Q: The target is a non-specific serine/threonine protein kinase from Actinomycetes.

Target sequence: MLVDTATDDVDGLAVWDWAEGCELPGGTFAIERLGVGHRCETWLVWSVRLWAPAVLKAARPHQIHHPRAVKSLRRETAALAGNLHPALPRLLADGTDGTDGTDGTDDPIPHILVEYVDGPSLADELEDNGLLTVPETANLGAQLLPALMALHSRELAHLDVKPENVVLRDSRPVLIDFGSTRRIGSEQPAGHPVGTEGYASPAQEACEPVSAEMDLYSLGRTLAEACGELPDGLRFLLDPHPTAQRALTALADAAGELRPWPAWLRA

Starting nanobody, numbered sequentially along the chain: QVQLQESGGGLVQPGGSLRLSCAASGFFLRFYHLRWYRQAPGEEREFVAFIESSGGKTNYADSVKGRFTISRDNGKNTLYLQMNSLKPEDTAVYFCVARTNYKPKSWGQGTQVTVSS

In silico complex, binder last:
């Protein structure tokens, strides 16, 4: 059942009633709904083609014909396409044009399929085991920052960097949940800043146009939480206009690693 | 709809044992990292134990190490906390918590454990 609406009243609008084991777009089978956004739902699924769990993001029932739902999904594919960095999840399928490679049936639901990243979050690690050392924190930052820089080079910002969105797969970080991703320079929704309180920059909370610096600030807040307090060399991440190149150098220095490779490579 | 329901609490003498259960419905427990928390009256909520979604890694608060064991049975969609050598300091409401990436934590309603002579 679809309900046409001009607003984002998610609680009053249709969602898919997919039961466990139901066949979903892209040759996948439903495990459970993970979340509902304004235009799309996020599902944990089993992919027969991949023989693996995955994350499906699909347009909501009332949004399957709306161009903005497809546009939102295409921002996420643009962010993840090309496997730009190991700290980003892999894009596994792009079904935004209705072709999913299975049978091309007659009522396609716009969707994308993204790697399910298994492991505890950084938030879980901090809650369970306490603070990281400064070198450990800097090493996480040194991996996450180039991933963000790759995203920014495509004129996209993640806009929701926080410990809950950093998954530690075998102790290496992977940034997840690209549902807040926006084009750099675009306007945020009036009165509804994107992101999470406590990690969003003052500019982001003020609904200023999207910028790469917003992700650097959120990274800085994330790292500060991970180690308790940023060392002096990294505090500039919380300034209005830090540069990514300065940040990369500062993180490498704080990690205590020397060229050509970090000490853990021999461990 | 995701739901967690604790059971197995009660009154026990110091040195005794209890086994708490947390039954999950509405999701595959296998994909969830699971925790027990506890809260004594007038106190803040305290971490007790963690078991990751794969079942391989567990962690415990220092105050319960060696006495408590967290486990999971994904076939029964149930989380357990075996509590041995109970002390009056263990008196609290115990909550199970489930979290998978992409979703906020899901909390149970809590079950009371009272360790008293």
């Amino acid at each position: 059942m679809l309900v046409d609406t001009a607003t984002d009243d998610v609680d009053g609008l249709a969602v898919w009633d997919w039961a466990e084991g139901c066949e979903l777009p892209g040759g996948t089978f439903a495990i459970e709904r993970l979340g509902v956004g304004h235009r799309c739902e996020t599902w944990l699924v089993w992919s027969v083609r991949l023989w693996a769990p995955a994350v499906l993001k699909a347009a909501r029932p009332h949004q399957i014909h709306h161009p903005r739902a497809v546009k939102s999904l295409r921002r996420e594919t643009a962010a993840l396409a090309g496997n730009l960095h190991p700290a980003l999840p892999r894009l596994l399928a792009d079904g935004t044009d209705g072709t999913d490679g299975t049978d091309g049936t007659d009522d396609p639901i716009p969707h994308i399929l993204v790697e399910y990243v298994d492991g505890p979050s950084l938030a879980d690690e901090l809650e369970d085991n306490g603070l990281l050392t400064v070198p450990e924190t800097a090493n996480l930052g040194a991996q996450l920052l180039p991933a963000l820089m790759a995203l920014h080079s495509r004129e996209l910002a993640h806009l929701d960097v926080k410990p809950e969105n950093v998954v530690l797969r075998d102790s290496r970080p992977v940034l997840i949940d690209f549902g807040s991703t926006r084009r750099i320079g675009s306007e945020q929704p009036a009165g509804h800043p994107v992101g999470t309180e406590g990690y969003a920059s003052p500019a982001q909370e003020a609904c200023e146009p999207v910028s790469a610096e917003m992700d650097l600030y959120s990274l800085g807040r994330t790292l500060a939480e991970a180690c308790g307090e940023l060392p002096d060399g990294l505090r500039f991440l919380l300034d209005p206009h830090p540069t990514a190149q300065r940040a990369l150098t500062a993180l490498a220095d704080a990690a205590g690693e020397l060229r050509p490779w970090p000490a853990w490579l021999r461990a | 709809q995701v739901q967690l329901q604790e059971s197995g609490g009660g009154l026990v003498q110091p040195g005794g044992s209890l086994r708490l259960s947390c039954a999950a419905s509405g999701f595959f427990l296998r994909f969830y990292h699971l925790r027990w928390y506890r809260q004594a009256p007038g106190e803040e909520r305290e971490f007790v134990a963690f078991i990751e979604s794969s079942g391989g890694k567990t962690n415990y608060a220092d105050s319960v190490k060696g006495r408590f064991t967290i486990s999971r049975d994904n076939g029964k969609n149930t989380l357990y906390l075996q509590m041995n050598s109970l002390k009056p300091e263990d008196t609290a409401v115990y909550f199970c918590v489930a979290r998978t990436n992409y979703k906020p934590k899901s909390w149970g309603q809590g079950t009371q454990v009272t360790v008293s002579s």

The structures here are computed rather than measured, so every effect on binding is a prediction.

What does the binder edit Y102F do in the first round?

A: Predicted affinity falls sharply, so the starting design remains the parent sequence. In CDR3, Y102 rests against the target's L34, V55, I176 and D177, whereas with F102 the binder has no reliably modeled placement. Only a hydroxyl is removed, which suggests that this partly hydrophobic site also favors a polar group.

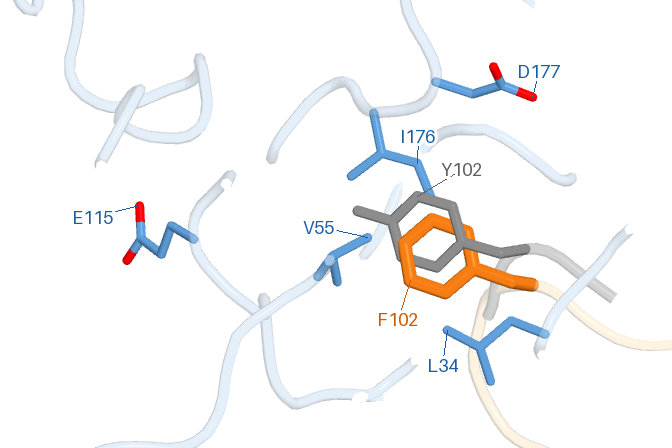
Y102F near target L34, V55, I176 and D177, with the old side chain gray, the new one orange and target residues blue. The close-ups each come from a single predicted structure, whose polar contacts are dashed; the text follows the consensus of the predictions, so the two can differ.

Q: What about T100N, also in CDR3?

A: Predicted binding is improved, and the edit joins the parent sequence. T100 only grazes the target's L34 and Y116, while N100 hydrogen-bonds to Y116. The amide's longer reach probably brings that partner within range.

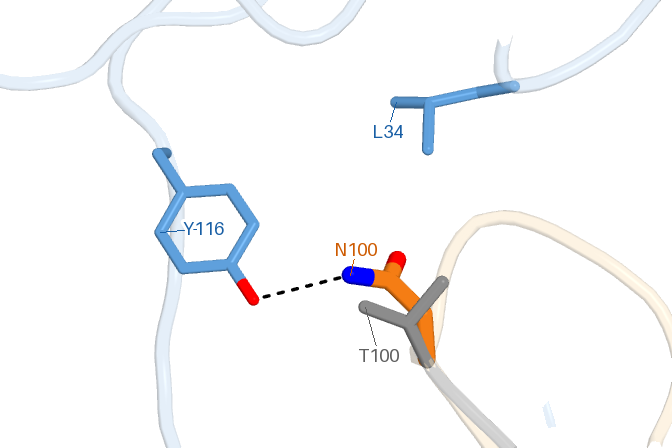
T100N beside target L34 and Y116.

Q: How does H33L fare in CDR1?

A: Predicted binding is essentially unchanged, so histidine stays. Leucine still lies against the target's G119 and P120 but cannot make histidine's hydrogen bond to the G119 backbone. Binder N100 also loses its bond to target Y116, and binder Y102 its contact with target I176. The contacts do not explain why these losses cost so little.

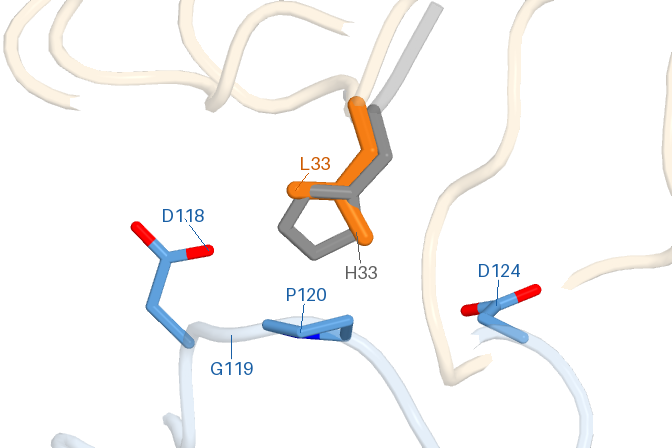
H33L with target D118, G119, P120 and D124.

Q: And L29F+R99K?

A: Predicted affinity rises, and both edits carry forward. Position 29 in CDR1 has no lasting target contact with either side chain. In CDR3, K99 keeps the salt bridge to target D124 but gives up arginine's packing there and its hydrogen bond to target S121. Elsewhere, the backbone of binder F28 gains a hydrogen bond to target E32, and binder H33 loses contact with target P120. The loops may be settling differently, but neither edit can be credited alone.

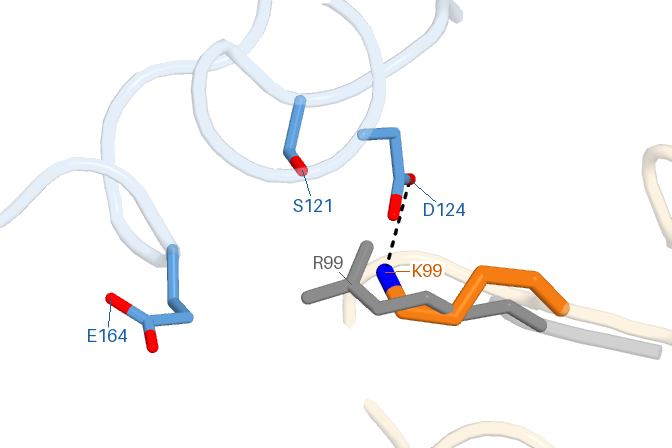
R99K near target S121, D124 and E164.

Q: What happens with K57H in CDR2?

A: It is predicted to weaken binding and is dropped. In this parent sequence, neither lysine nor histidine touches the target consistently, so direct contacts give no explanation. Losing a positive charge near an acidic surface is one possible cause.

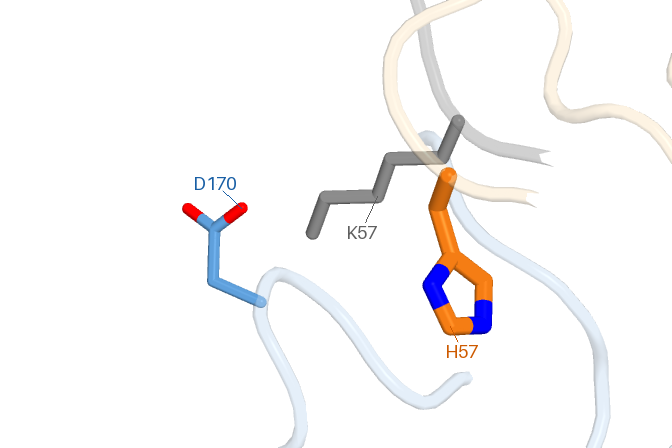
K57H with target D170.

Q: What does H33N+N59Y do?

A: Predicted affinity stays about level, and neither edit is kept. N33 preserves the hydrogen bond to the target's G119 backbone but lacks histidine's packing there and its bond to target D118. In CDR2, N59 hydrogen-bonds to target N129, whereas Y59 merely brushes target E125. The lost contacts seem dispensable, although the edits could be offsetting each other.

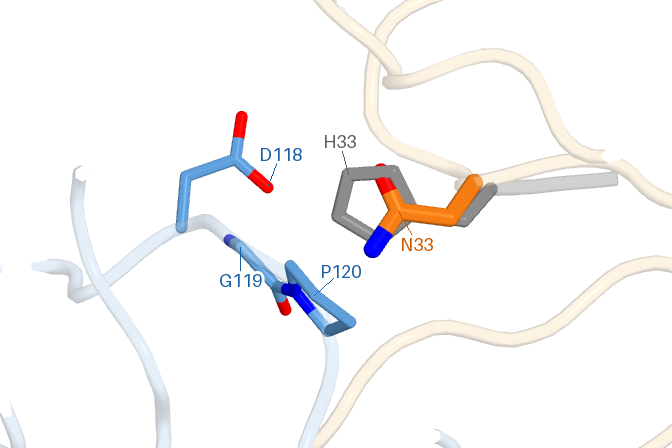
H33N beside target D118, G119 and P120.

Q: How about K103R in CDR3?

A: This round leaves predicted binding much the same, so K103 remains. Both side chains form a salt bridge with target E32 and lean on target L34. Either long, positive residue appears to serve.

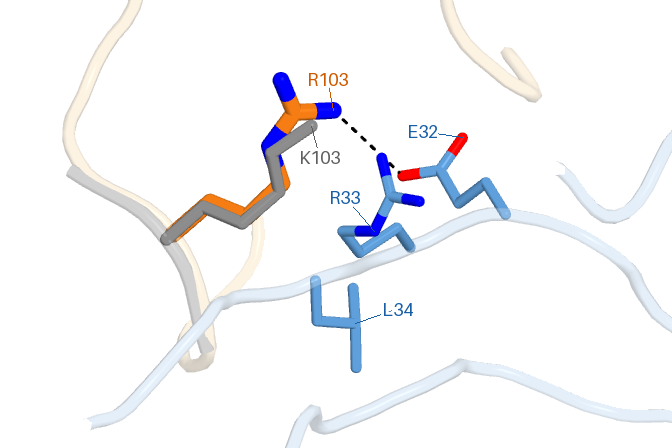
K103R with target E32, R33 and L34.

Q: What comes of H33N+K99L?

A: Predicted affinity is far lower, and the pair is discarded. N33 again retains only the bond to the target's G119 backbone. L99 touches target D124, but puts a hydrocarbon against the carboxylate where lysine forms a salt bridge. Since H33N is tolerated alongside N59Y, the lost charge pair is the likelier cause, though K99L is not tested alone.

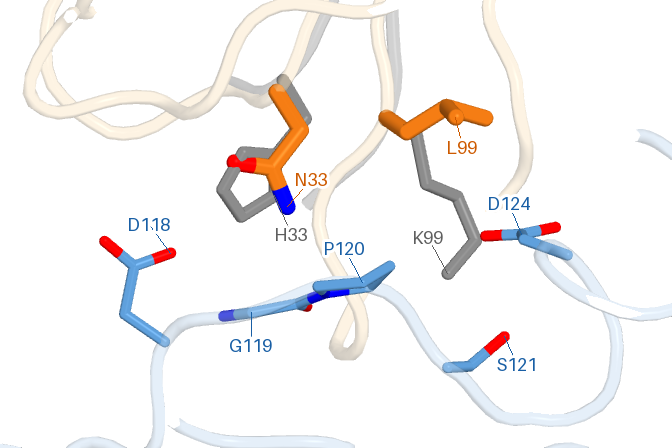
H33N+K99L near target D118, G119, P120, S121 and D124.

Q: And F28A+K105R?

A: The pair is predicted to strengthen binding and enters the parent sequence. In CDR1, A28 gives up phenylalanine's contacts with target E20 and I31 but keeps the backbone hydrogen bond to target E32. In CDR3, R105 retains lysine's salt bridges to target D124 and E127, adds another to D128 and lies against E127. Binder Y37 and N101 also gain hydrogen bonds to the target backbone, at E127 and V117 respectively. Arginine's broad charged group plausibly suits this acidic helix, but the contributions of the edits cannot be separated.

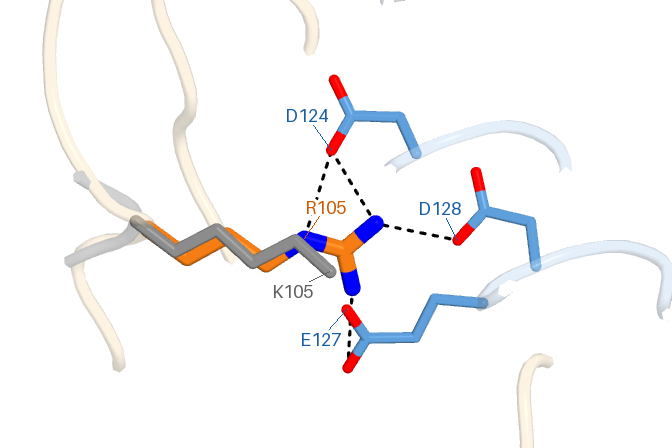
K105R beside target D124, E127 and D128.

Q: What is the effect of N101A in CDR3?

A: Predicted affinity is higher, so alanine is adopted. N101 hydrogen-bonds to the target backbone at V117 and G119 and touches V167, while A101 keeps only the V167 contact. The contacts alone do not account for the gain. Perhaps those bonds fail to repay the cost of stripping water from the amide, and a methyl group fits more easily.

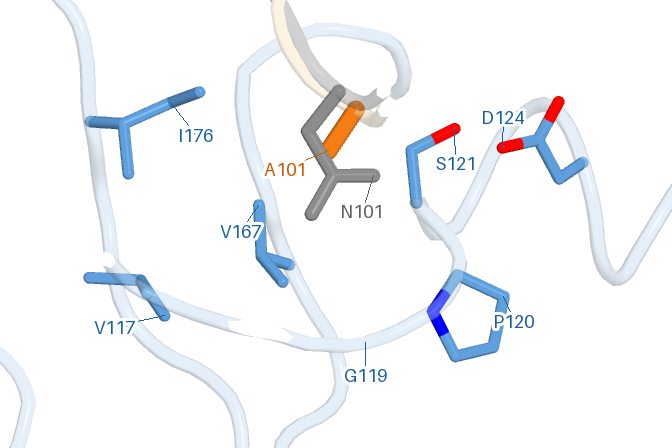
N101A among target V117, G119, V167 and neighboring residues.

Q: What about L34M in the binder's CDR1?

A: There is no appreciable shift in predicted binding, and leucine stays. Neither side chain makes a persistent target contact, which fits a neutral exchange of similar hydrophobic residues.

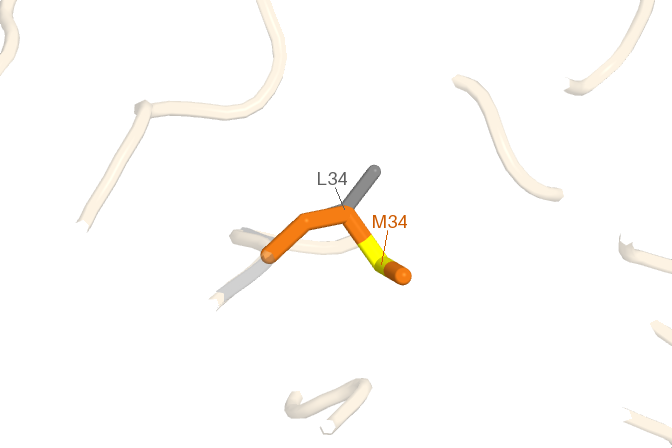
Binder edit L34M, with no target residue close enough to draw.

Q: How does A28R+N100Y fare?

A: Predicted binding is greatly reduced, so the parent sequence stands. R28 forms a salt bridge with target E20 and touches I31, but loses alanine's packing and backbone hydrogen bond with target E32. Y100 presses against target L34, L44 and Y116 in place of asparagine's hydrogen bond to Y116, and the backbone of binder F31 loses its bond to Y116 too. The added bulk may disrupt these close polar contacts, though either edit or both could be responsible.

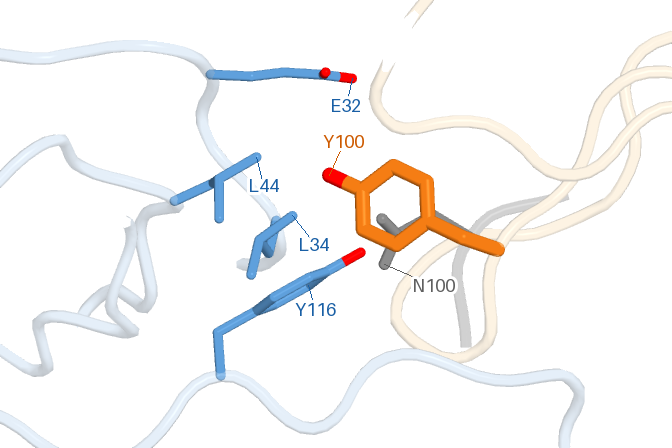
N100Y near target E32, L34, L44 and Y116.

Q: What does Y102N do?

A: Predicted affinity holds roughly steady, and tyrosine is retained. Y102 now contacts target L34, V55, Y116 and I176 and hydrogen-bonds to the V117 backbone. N102 keeps only the L34 contact, and binder A101 loses touch with target V167. Set beside Y102F, this hints that polarity matters more here than the ring, although those edits are made on different parent sequences.

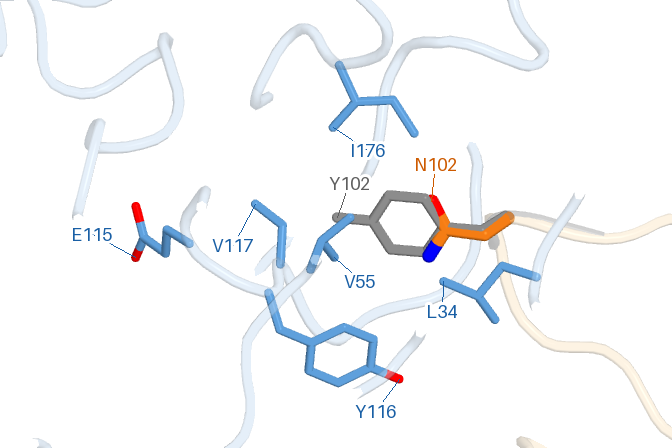
Y102N with target L34, V55, Y116, V117 and I176.

Q: And N59A in CDR2?

A: Predicted binding is effectively unchanged, and the edit is not carried forward. Alanine removes the hydrogen bond to target N129 and makes no stable contact of its own. That bond probably contributes little, in line with H33N+N59Y.

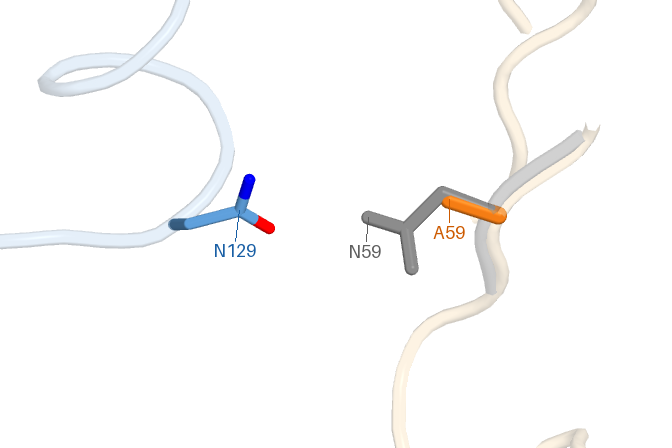
N59A beside target N129.

Q: Which design is best overall?

A: It carries F28A+L29F+R99K+T100N+N101A+K105R. Its predicted affinity is far higher than the starting design's, and its interface is modeled with confidence.

Final sequence: QVQLQESGGGLVQPGGSLRLSCAASGFAFRFYHLRWYRQAPGEEREFVAFIESSGGKTNYADSVKGRFTISRDNGKNTLYLQMNSLKPEDTAVYFCVAKNAYKPRSWGQGTQVTVSS

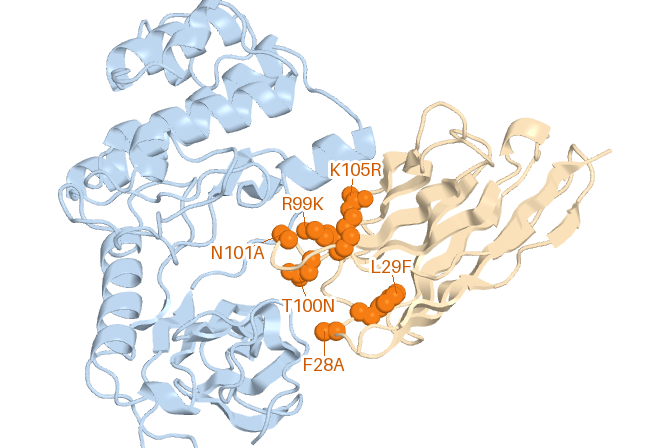
The whole final complex, with the target pale blue, the binder pale orange and side chains that differ from the start as orange spheres.

Q: What does this target want from a binder?

A: The predictions favor positive side chains facing the target's acidic helix at D124, E127 and D128, supplied by binder R35, K99 and R105, plus lysine or arginine at 103 for target E32. Binder F31, never edited, provides an aromatic ring against target I31, L44, P53 and Y116.

In CDR3, they favor a compact hydrogen-bonding residue at 100 for target Y116, a small one at 101 against target V167, and a side chain with a polar group at 102. Alanine suffices at binder position 28, where the backbone bonds to target E32, while binder positions 33, 34 and 59 appear more tolerant.

The predictions argue against phenylalanine at 102 and histidine at 57. With less certainty, because the evidence comes from paired edits, they also disfavor removing the charge at 99 and placing bulky residues at 28 and 100 together.